# Fitting a nanobody to the strand edge of PurS

The surface covered by this nanobody was a β-strand edge, flanked by a charged helix on one side and a loop on the other. It belonged to bacterial PurS, a subunit of phosphoribosylformylglycinamidine synthase, an enzyme of purine biosynthesis.

Target sequence: MQKKYQAQIYVTLRPSVLDPAGVAVQSGLKNLGYDNVEQVRIGKYIEMKLTAASEEEARQQLERACDQLLANPVIENYRFDLKEMTTASKADV

Starting nanobody (VHH): EVQLVESGGGLVQPGGSLTLSCAASGFTFSSRAMAWYRQAPGKKRELVAGITASGKTNYMDSVKGRFTISRDNAKNSVYLQMNSLRAEDTAVYYCATSRWANAADEEEDIGLWGQGTLVTVSS

This is the structural model for those sequences.
Amino acid sequence: MQKKYQAQIYVTLRPSVLDPAGVAVQSGLKNLGYDNVEQVRIGKYIEMKLTAASEEEARQQLERACDQLLANPVIENYRFDLKEMTTASKADV
Amino acid sequence: EVQLVESGGGLVQPGGSLTLSCAASGFTFSSRAMAWYRQAPGKKRELVAGITASGKTNYMDSVKGRFTISRDNAKNSVYLQMNSLRAEDTAVYYCATSRWANAADEEEDIGLWGQGTLVTVSS
């Protein structure tokens, strides 16, 4: 039986990779008086929905998608959360 | 509450074997990379082995071919099979969970550490 899942995917550069956008944001925060900020890292947040027979199948599909497209595994790390969507009528989602 | 509990450490002779276990609770284990680190007296903590959420493994050079990391997502557990143990493998071994699905090979990546289990390789 196919189930629906909502995925929240977080992608960021590996710690050893320079993040020019993060550096620029840190400089901007310093100019605004936030002198206590030591490091800023900028990443991507991706939301998507998918169907699968189980949560494990959904995780495997999502990991393949991250490795193939959503992230560059050489320079980026990723994590994700999966949540099974209710099939009941729309209570408030 | 989030926890990692190691077990299986002990005293073993050179050439012997041990299996370390780590039971996880309080988080979505199957979506996280996991690792074993170790710290010998007077040394920095170092990566021993890592395993991604999908099951891809990596090892430090000195343990390659002797140690095997594995995971059982149904039991929320990660294991380290240690064979052909040597005196230099003596250390406190730590289970670690990564913030990421695909990386656990740097301490910056680690979101949670276990309490550690002592492995002593001595004749």
């Amino acid at each position: 039986m196919q189930k629906k899942y909502q995925a929240q995917i977080y992608v960021t550069l590996r710690p050893s990779v320079l993040d020019p956008a993060g550096v620029a944001v840190q400089s901007g925060l310093k100019n605004l008086g936030y002198d206590n900020v030591e490091q800023v890292r900028i990443g991507k947040y991706i939301e998507m929905k998918l169907t699968a027979a189980s949560e494990e199948e959904a995780r495997q599909q999502l990991e393949r998608a991250c490795d193939q497209l959503l992230a560059n595994p050489v320079i980026e790390n990723y994590r994700f959360d999966l949540k099974e969507m209710t099939t009941a009528s729309k209570a408030d989602v | 509450e989030v926890q990692l509990v190691e077990s299986g450490g002990g005293l073993v002779q050179p050439g012997g074997s041990l299996t370390l276990s780590c039971a996880a609770s309080g988080f979505t284990f199957s979506s996280r990379a996991m690792a074993w680190y170790r710290q010998a007296p007077g040394k920095k903590r170092e990566l021993v082995a890592g395993i991604t959420a999908s099951g891809k493994t990596n090892y430090m050079d000195s343990v390659k071919g002797r140690f095997t990391i594995s995971r059982d997502n149904a039991k929320n557990s990660v294991y380290l099979q240690m064979n052909s143990l040597r005196a230099e493998d003596t250390a406190v071994y730590y289970c670690a969970t990564s913030r990421w699905a695909n990386a656990a090979d740097e301490e910056e990546d680690i979101g949670l550490w276990g309490q550690g289990t002592l492995v002593t390789v001595s004749s």

All structures and binding effects described here were computed with a model, and none was measured. Residues are numbered sequentially along each chain, without an antibody numbering scheme.

In the starting model, CDR3 made most of the interface. Binder Trp100 lay across target Thr12, Asn77, Tyr78 and Arg79, while binder Ala101 formed a backbone-to-backbone hydrogen bond with target Tyr78. Binder Asn102 hydrogen-bonded to the backbone of target Glu76 and Tyr78, and binder Glu108 rested against target Pro15 in the loop. In CDR1, Ser30 hydrogen-bonded to target Arg59 on the helix, and Ser31 touched target Phe80. Each step was made on the working design, meaning the best design up to that point, and compared with it.

## 1. R99P

R99P, in CDR3, left predicted affinity about the same and was not kept. Binder Arg99 had only grazed target Arg79, and proline did likewise, while binder Asp109 gained a contact with target Pro15. Removing a positive charge near another arginine can relieve repulsion, but these two may have been too loosely associated for that to matter.

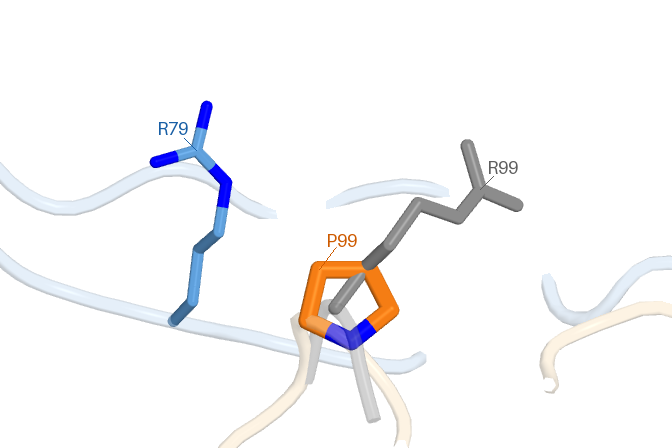
R99P beside target Arg79, with the old side chain in gray, the new one in orange and the target residue in blue. Each close-up shows one of several predicted models, with close polar atoms joined by dashes; some don't hold up in repeat predictions, and the text doesn't count them.

## 2. S31Y

S31Y, in CDR1, was expected to enhance affinity, and it entered the working design. Serine had reached only target Phe80. Tyrosine lay against target Arg59, Phe80 and Asp81 and hydrogen-bonded to Glu55, and binder Ala101 also came into contact with target Phe80. The likely advantage was reach: the ring could span the space between helix and strand while offering its hydroxyl to an acidic partner.

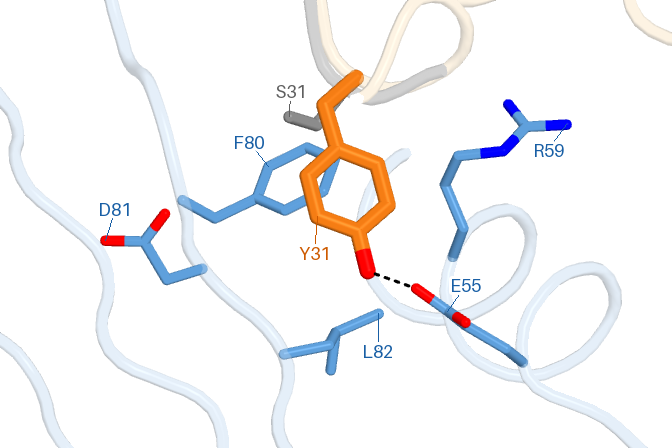
S31Y with target Glu55, Arg59, Phe80, Asp81 and Leu82.

## 3. E106D

With E106D in CDR3, predicted affinity was essentially unchanged, so glutamate stayed. Binder Glu106 had brushed target Pro15 and Ser16, whereas the shorter aspartate brushed only Pro15. Binder Glu108 also lost its contact with that proline. The change preserved the charge at a peripheral position, which probably explained its lack of effect.

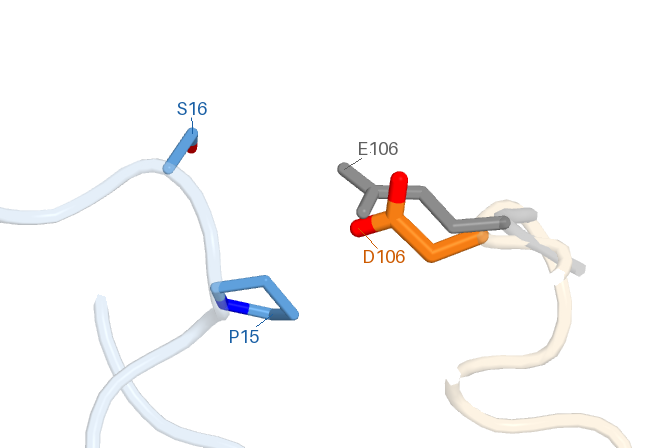
E106D near target Pro15 and Ser16.

## 4. W100T and A103Y

The design carrying both W100T and A103Y was expected to be a weaker binder and was dropped. Of the target residues beneath binder Trp100 (Thr12, Asn77, Tyr78 and Arg79), threonine retained only Asn77. Binder Tyr103, replacing an alanine that had hardly engaged, leaned on target Arg14 and Asn77 and hydrogen-bonded to Arg14 and the Pro73 backbone. Losing the broad indole surface was a plausible cost, but this step alone could not divide the blame between the two CDR3 changes.

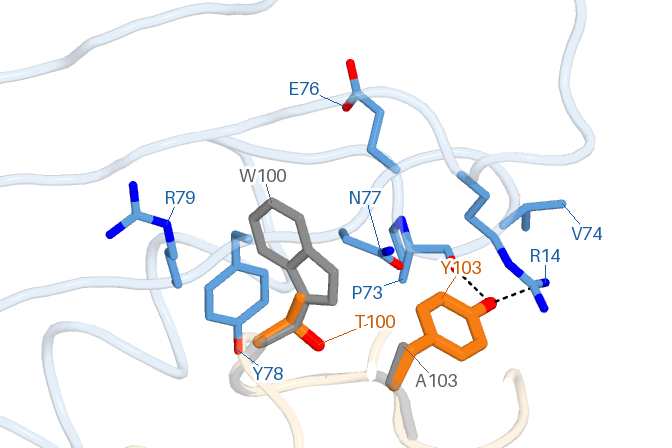
W100T and A103Y with target residues including Arg14, Pro73, Asn77, Tyr78 and Arg79.

## 5. N102K

Predicted affinity decreased sharply with N102K in CDR3, and the change was discarded. Binder Asn102 had sat against target Asn77 and Tyr78 while hydrogen-bonding to the backbone of Glu76 and Tyr78. The lysine variant could not be placed reliably on the target, so its contacts could not be interpreted. A short amide can both donate and accept hydrogen bonds along an exposed backbone, and a long, charged side chain that only donates presumably could not take over that job.

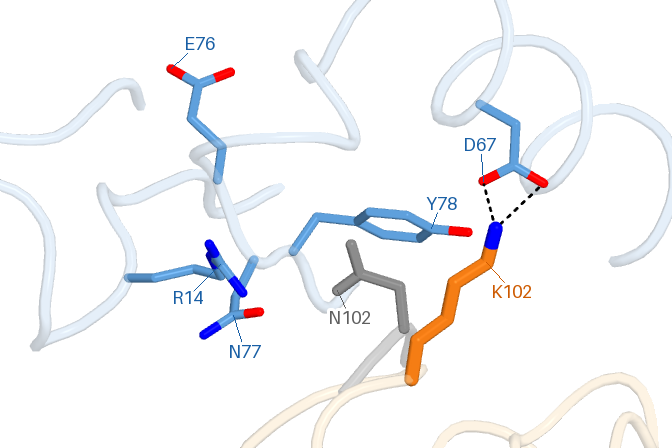
N102K with target Arg14, Asp67, Glu76, Asn77 and Tyr78.

## 6. A103S

A103S made no appreciable difference to predicted affinity, and alanine remained. Binder Ala103 had lain just within reach of target Arg14 and Asn77, and serine added a hydrogen bond to Arg14. Such a bond to a flexible surface side chain competes with water, which may be why it brought no net gain.

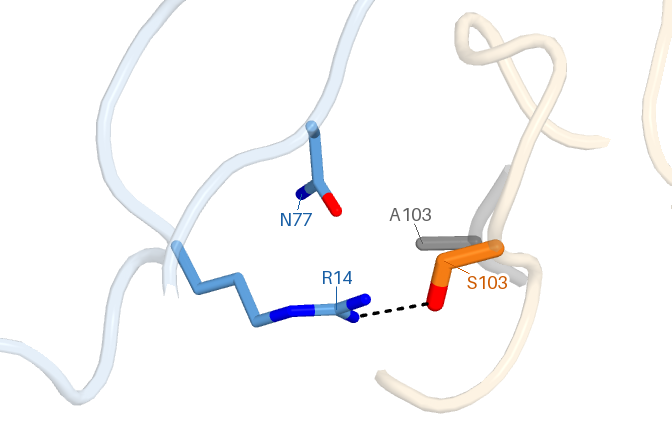
A103S beside target Arg14 and Asn77.

## 7. A53R

A53R, in CDR2, was expected to reduce affinity and was not adopted. Alanine had skimmed target Arg59 and Glu63 on the helix. Arginine lay along target Glu63 and formed salt bridges with it and Glu56, which looked attractive locally. However, binder Tyr31 lost its hydrogen bond to target Glu55, and both Tyr31 and Ala101 of the binder lost contact with target Phe80. Accommodating the long side chain seemed to disturb neighbouring interactions worth more than the new charge pairs.

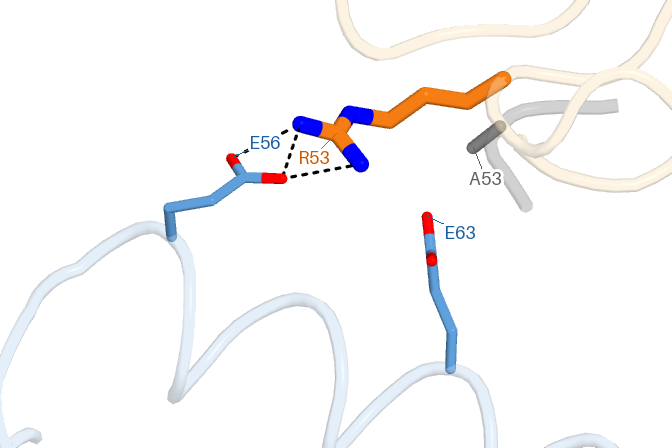
A53R with target Glu56 and Glu63.

## 8. D105N

Predicted affinity held roughly steady after D105N, so the working design kept aspartate. This CDR3 residue had made only marginal contact with target Arg14, and asparagine found no consistent partner. In this background, the negative charge apparently contributed little.

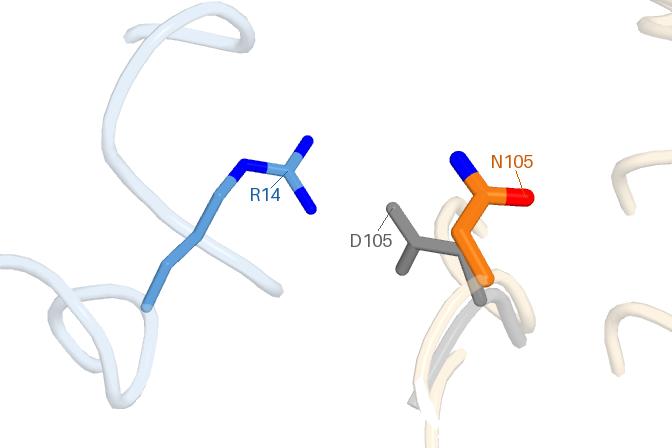
D105N near target Arg14.

## 9. Y31F and A101M

Together, Y31F and A101M were expected to bind about as well as the working design, and neither was carried forward. Binder Phe31 lacked the hydroxyl that had bonded to target Glu55, but its ring nestled among Glu55, Arg59, Phe80 and Leu82. Binder Met101 kept the backbone bond to target Tyr78 and extended the contacts of alanine to target Glu63 and Arg79. Elsewhere, binder Asp109 met target Pro15, and binder Arg32 approached the similarly charged target Arg79. Gains and losses may have cancelled, or both changes may have been nearly neutral.

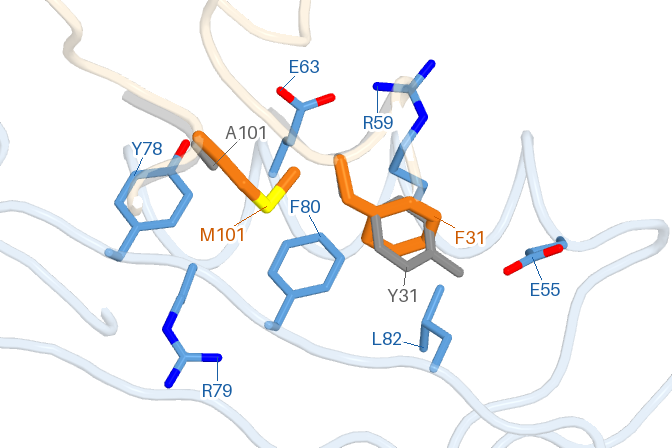
Y31F and A101M with target Glu55, Arg59, Glu63, Tyr78, Arg79, Phe80 and Leu82.

## 10. W100F

W100F had little effect on predicted affinity, and tryptophan was retained. Binder Phe100 still covered target Asn77 and Tyr78, although it gave up Thr12 and Arg79. This suggested that an aromatic ring over the middle of the patch supplied most of what the position contributed.

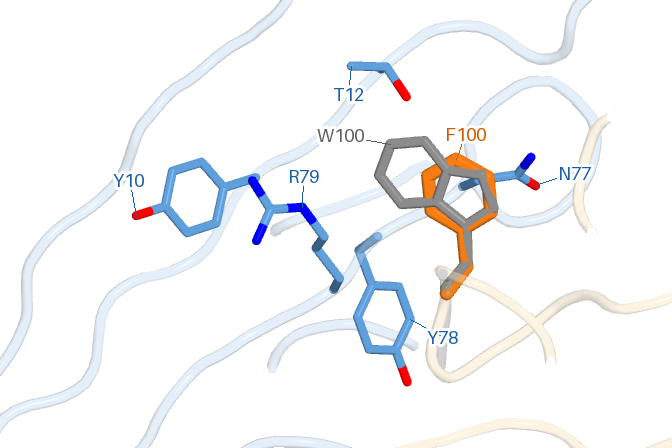
W100F with target Tyr10, Thr12, Asn77, Tyr78 and Arg79.

## 11. S30W

The S30W variant, altered in CDR1, was expected to be a weaker binder and was set aside. In the working design, binder Ser30 was by now only lightly touching target Arg59 and Glu63. Tryptophan spread over target Glu55, Glu56 and Arg59, but binder Ala101 lost its contact with target Phe80. As with A53R, extra bulk against the charged helix may have compromised the fit along the strand.

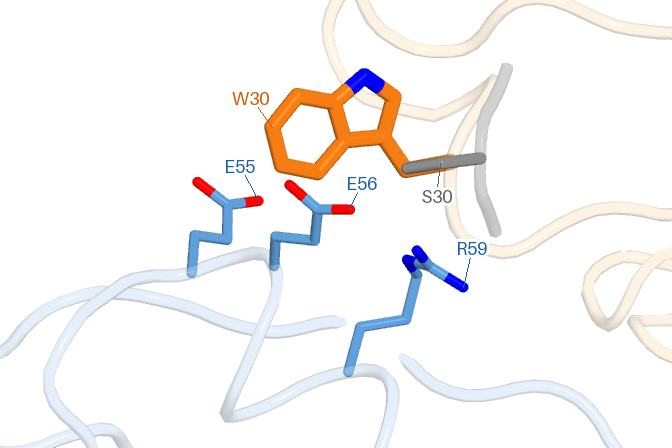
S30W with target Glu55, Glu56 and Arg59.

## 12. Y31K

Y31K decreased predicted affinity, so tyrosine stayed. Binder Lys31 formed a salt bridge with target Asp81 but gave up the hydrogen bond to Glu55 and the ring contacts with Arg59 and Phe80. Binder Ala101 also parted from target Phe80. New contacts at the loop, from binder Glu106 to target Ser16 and binder Asp109 to target Pro15, did not compensate. The site appeared to favor a flat aromatic surface over a charge pair.

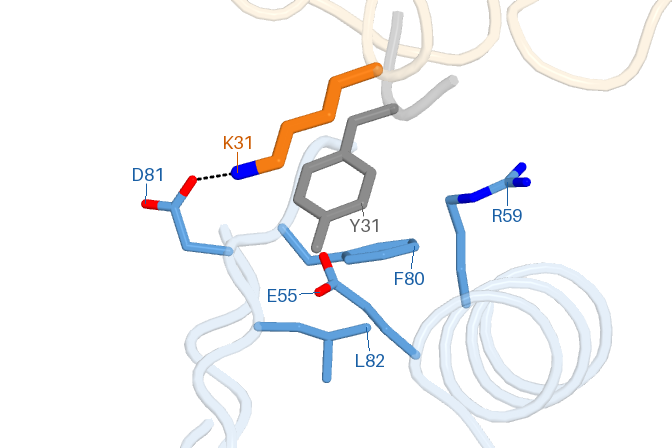
Y31K with target Glu55, Arg59, Phe80, Asp81 and Leu82.

## 13. A53S

Predicted affinity increased with A53S, which joined S31Y in the working design. Where alanine had scarcely met the helix, binder Ser53 hydrogen-bonded to target Glu63 and, through its own backbone, to target Arg59. Unlike arginine at this CDR2 position, it cost no contacts elsewhere. A hydroxyl was probably small enough to engage the helix without shifting the rest of the binder.

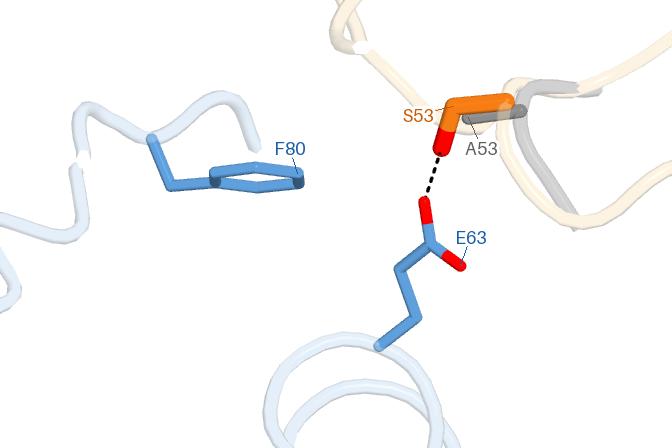
A53S with target Glu63 and Phe80.

## 14. N102I

N102I was expected to reduce affinity greatly and was rejected. No trustworthy arrangement of the complex emerged for this variant. Isoleucine is close to asparagine in size, but its branched hydrocarbon side chain cannot hydrogen-bond to the backbone of target Glu76 and Tyr78. With both a charged and a hydrophobic replacement faring so poorly, the amide of binder Asn102 looked like an anchor for the modelled interface.

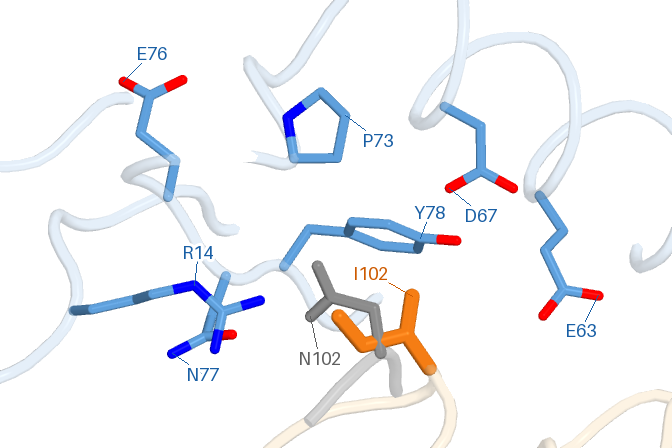
N102I with target residues including Pro73, Glu76, Asn77 and Tyr78.

## 15. A103Y

Made on its own, A103Y decreased predicted affinity, and alanine was kept. Binder Tyr103 pressed against target Arg14 and Asn77, which alanine had only grazed, but lacked the hydrogen bonds seen in step 4. These contacts did not explain the loss. Since serine had been tolerated, size was a possible cause, and the earlier paired result could not be pinned on W100T alone.

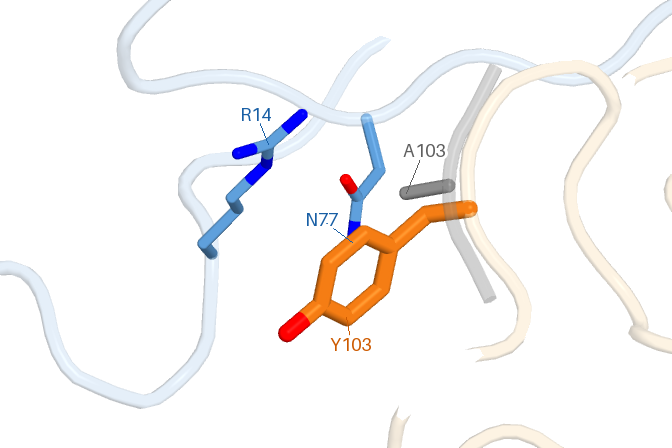
A103Y beside target Arg14 and Asn77.

## 16. A101Q and D109E

The design combining A101Q and D109E in CDR3 was expected to be a stronger binder, and both changes were carried forward. Binder Gln101 preserved the backbone bond to target Tyr78, lay along Tyr78, Arg79 and Phe80, and added a hydrogen bond to the Phe80 backbone. Binder Asp109 had hardly reached target Pro15 and Asn77. Glutamate, one methylene longer, rested on Pro15, hydrogen-bonded to Asn77 and formed a salt bridge with target Arg14.

Binder Glu106 also gained a salt bridge to target Arg14 and a bond to the Ser16 backbone, while binder Arg32 moved near target Arg79, a potentially repulsive pairing. Longer polar side chains seemed to secure both strand and loop, but neither change was tried alone, so the credit belonged to the pair.

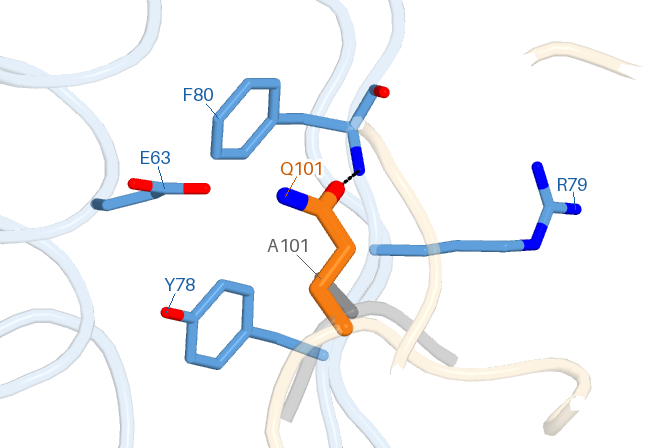
A101Q with target Glu63, Tyr78, Arg79 and Phe80.

## 17. W100S

W100S was expected to reduce affinity, and tryptophan stayed in place. Binder Ser100 touched only target Asn77, losing Thr12, Tyr78 and Arg79, just as threonine had. Phenylalanine had also held on to target Tyr78 and had been tolerated, so the likely requirement was a side chain broad enough to cover this stretch of strand.

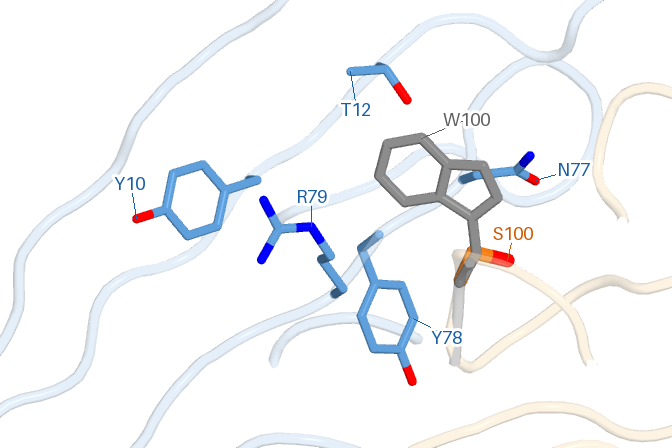
W100S with target Tyr10, Thr12, Asn77, Tyr78 and Arg79.

## The final design

The best design overall came from step 16 and carried S31Y, A53S, A101Q and D109E. It was expected to be a much stronger binder than the starting nanobody, and its interface was modelled with confidence. That model also showed salt bridges from binder Lys56 to target Asp67 and from binder Asp105 to target Arg14.

Final sequence: EVQLVESGGGLVQPGGSLTLSCAASGFTFSYRAMAWYRQAPGKKRELVAGITSSGKTNYMDSVKGRFTISRDNAKNSVYLQMNSLRAEDTAVYYCATSRWQNAADEEEEIGLWGQGTLVTVSS

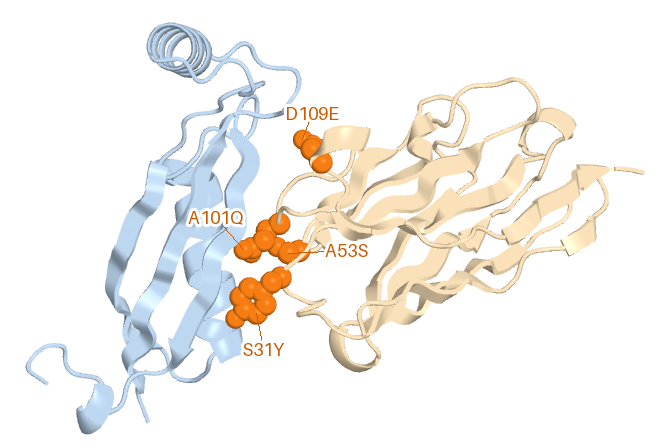
The whole final complex, with the target in pale blue, the binder in pale orange and the side chains that differ from the start as orange spheres.

## What the predictions favored

Along the target strand from Glu76 to Phe80, the predictions favored an aromatic cover beside hydrogen bonds to the backbone. That meant tryptophan or phenylalanine at binder position 100, backbone pairing at 101 and, above all, asparagine at 102. Glutamine at 101 was favored together with glutamate at 109, which joined a cluster of acidic binder residues around target Arg14.

Toward the helix, the preference was for an aromatic ring at binder position 31, with tyrosine bridging target Glu55, Arg59 and Phe80, and for a small hydrogen-bonding serine at binder position 53. Binder positions 30 and 103 fared best when they stayed small.

The changes to avoid were replacing binder Asn102, shrinking position 100 to a small polar residue, putting lysine at 31, and adding bulk at 30, 53 or 103. Several of these made new contacts, even salt bridges, while predicted affinity decreased. Added contacts appeared useful only when the existing fit along the strand survived.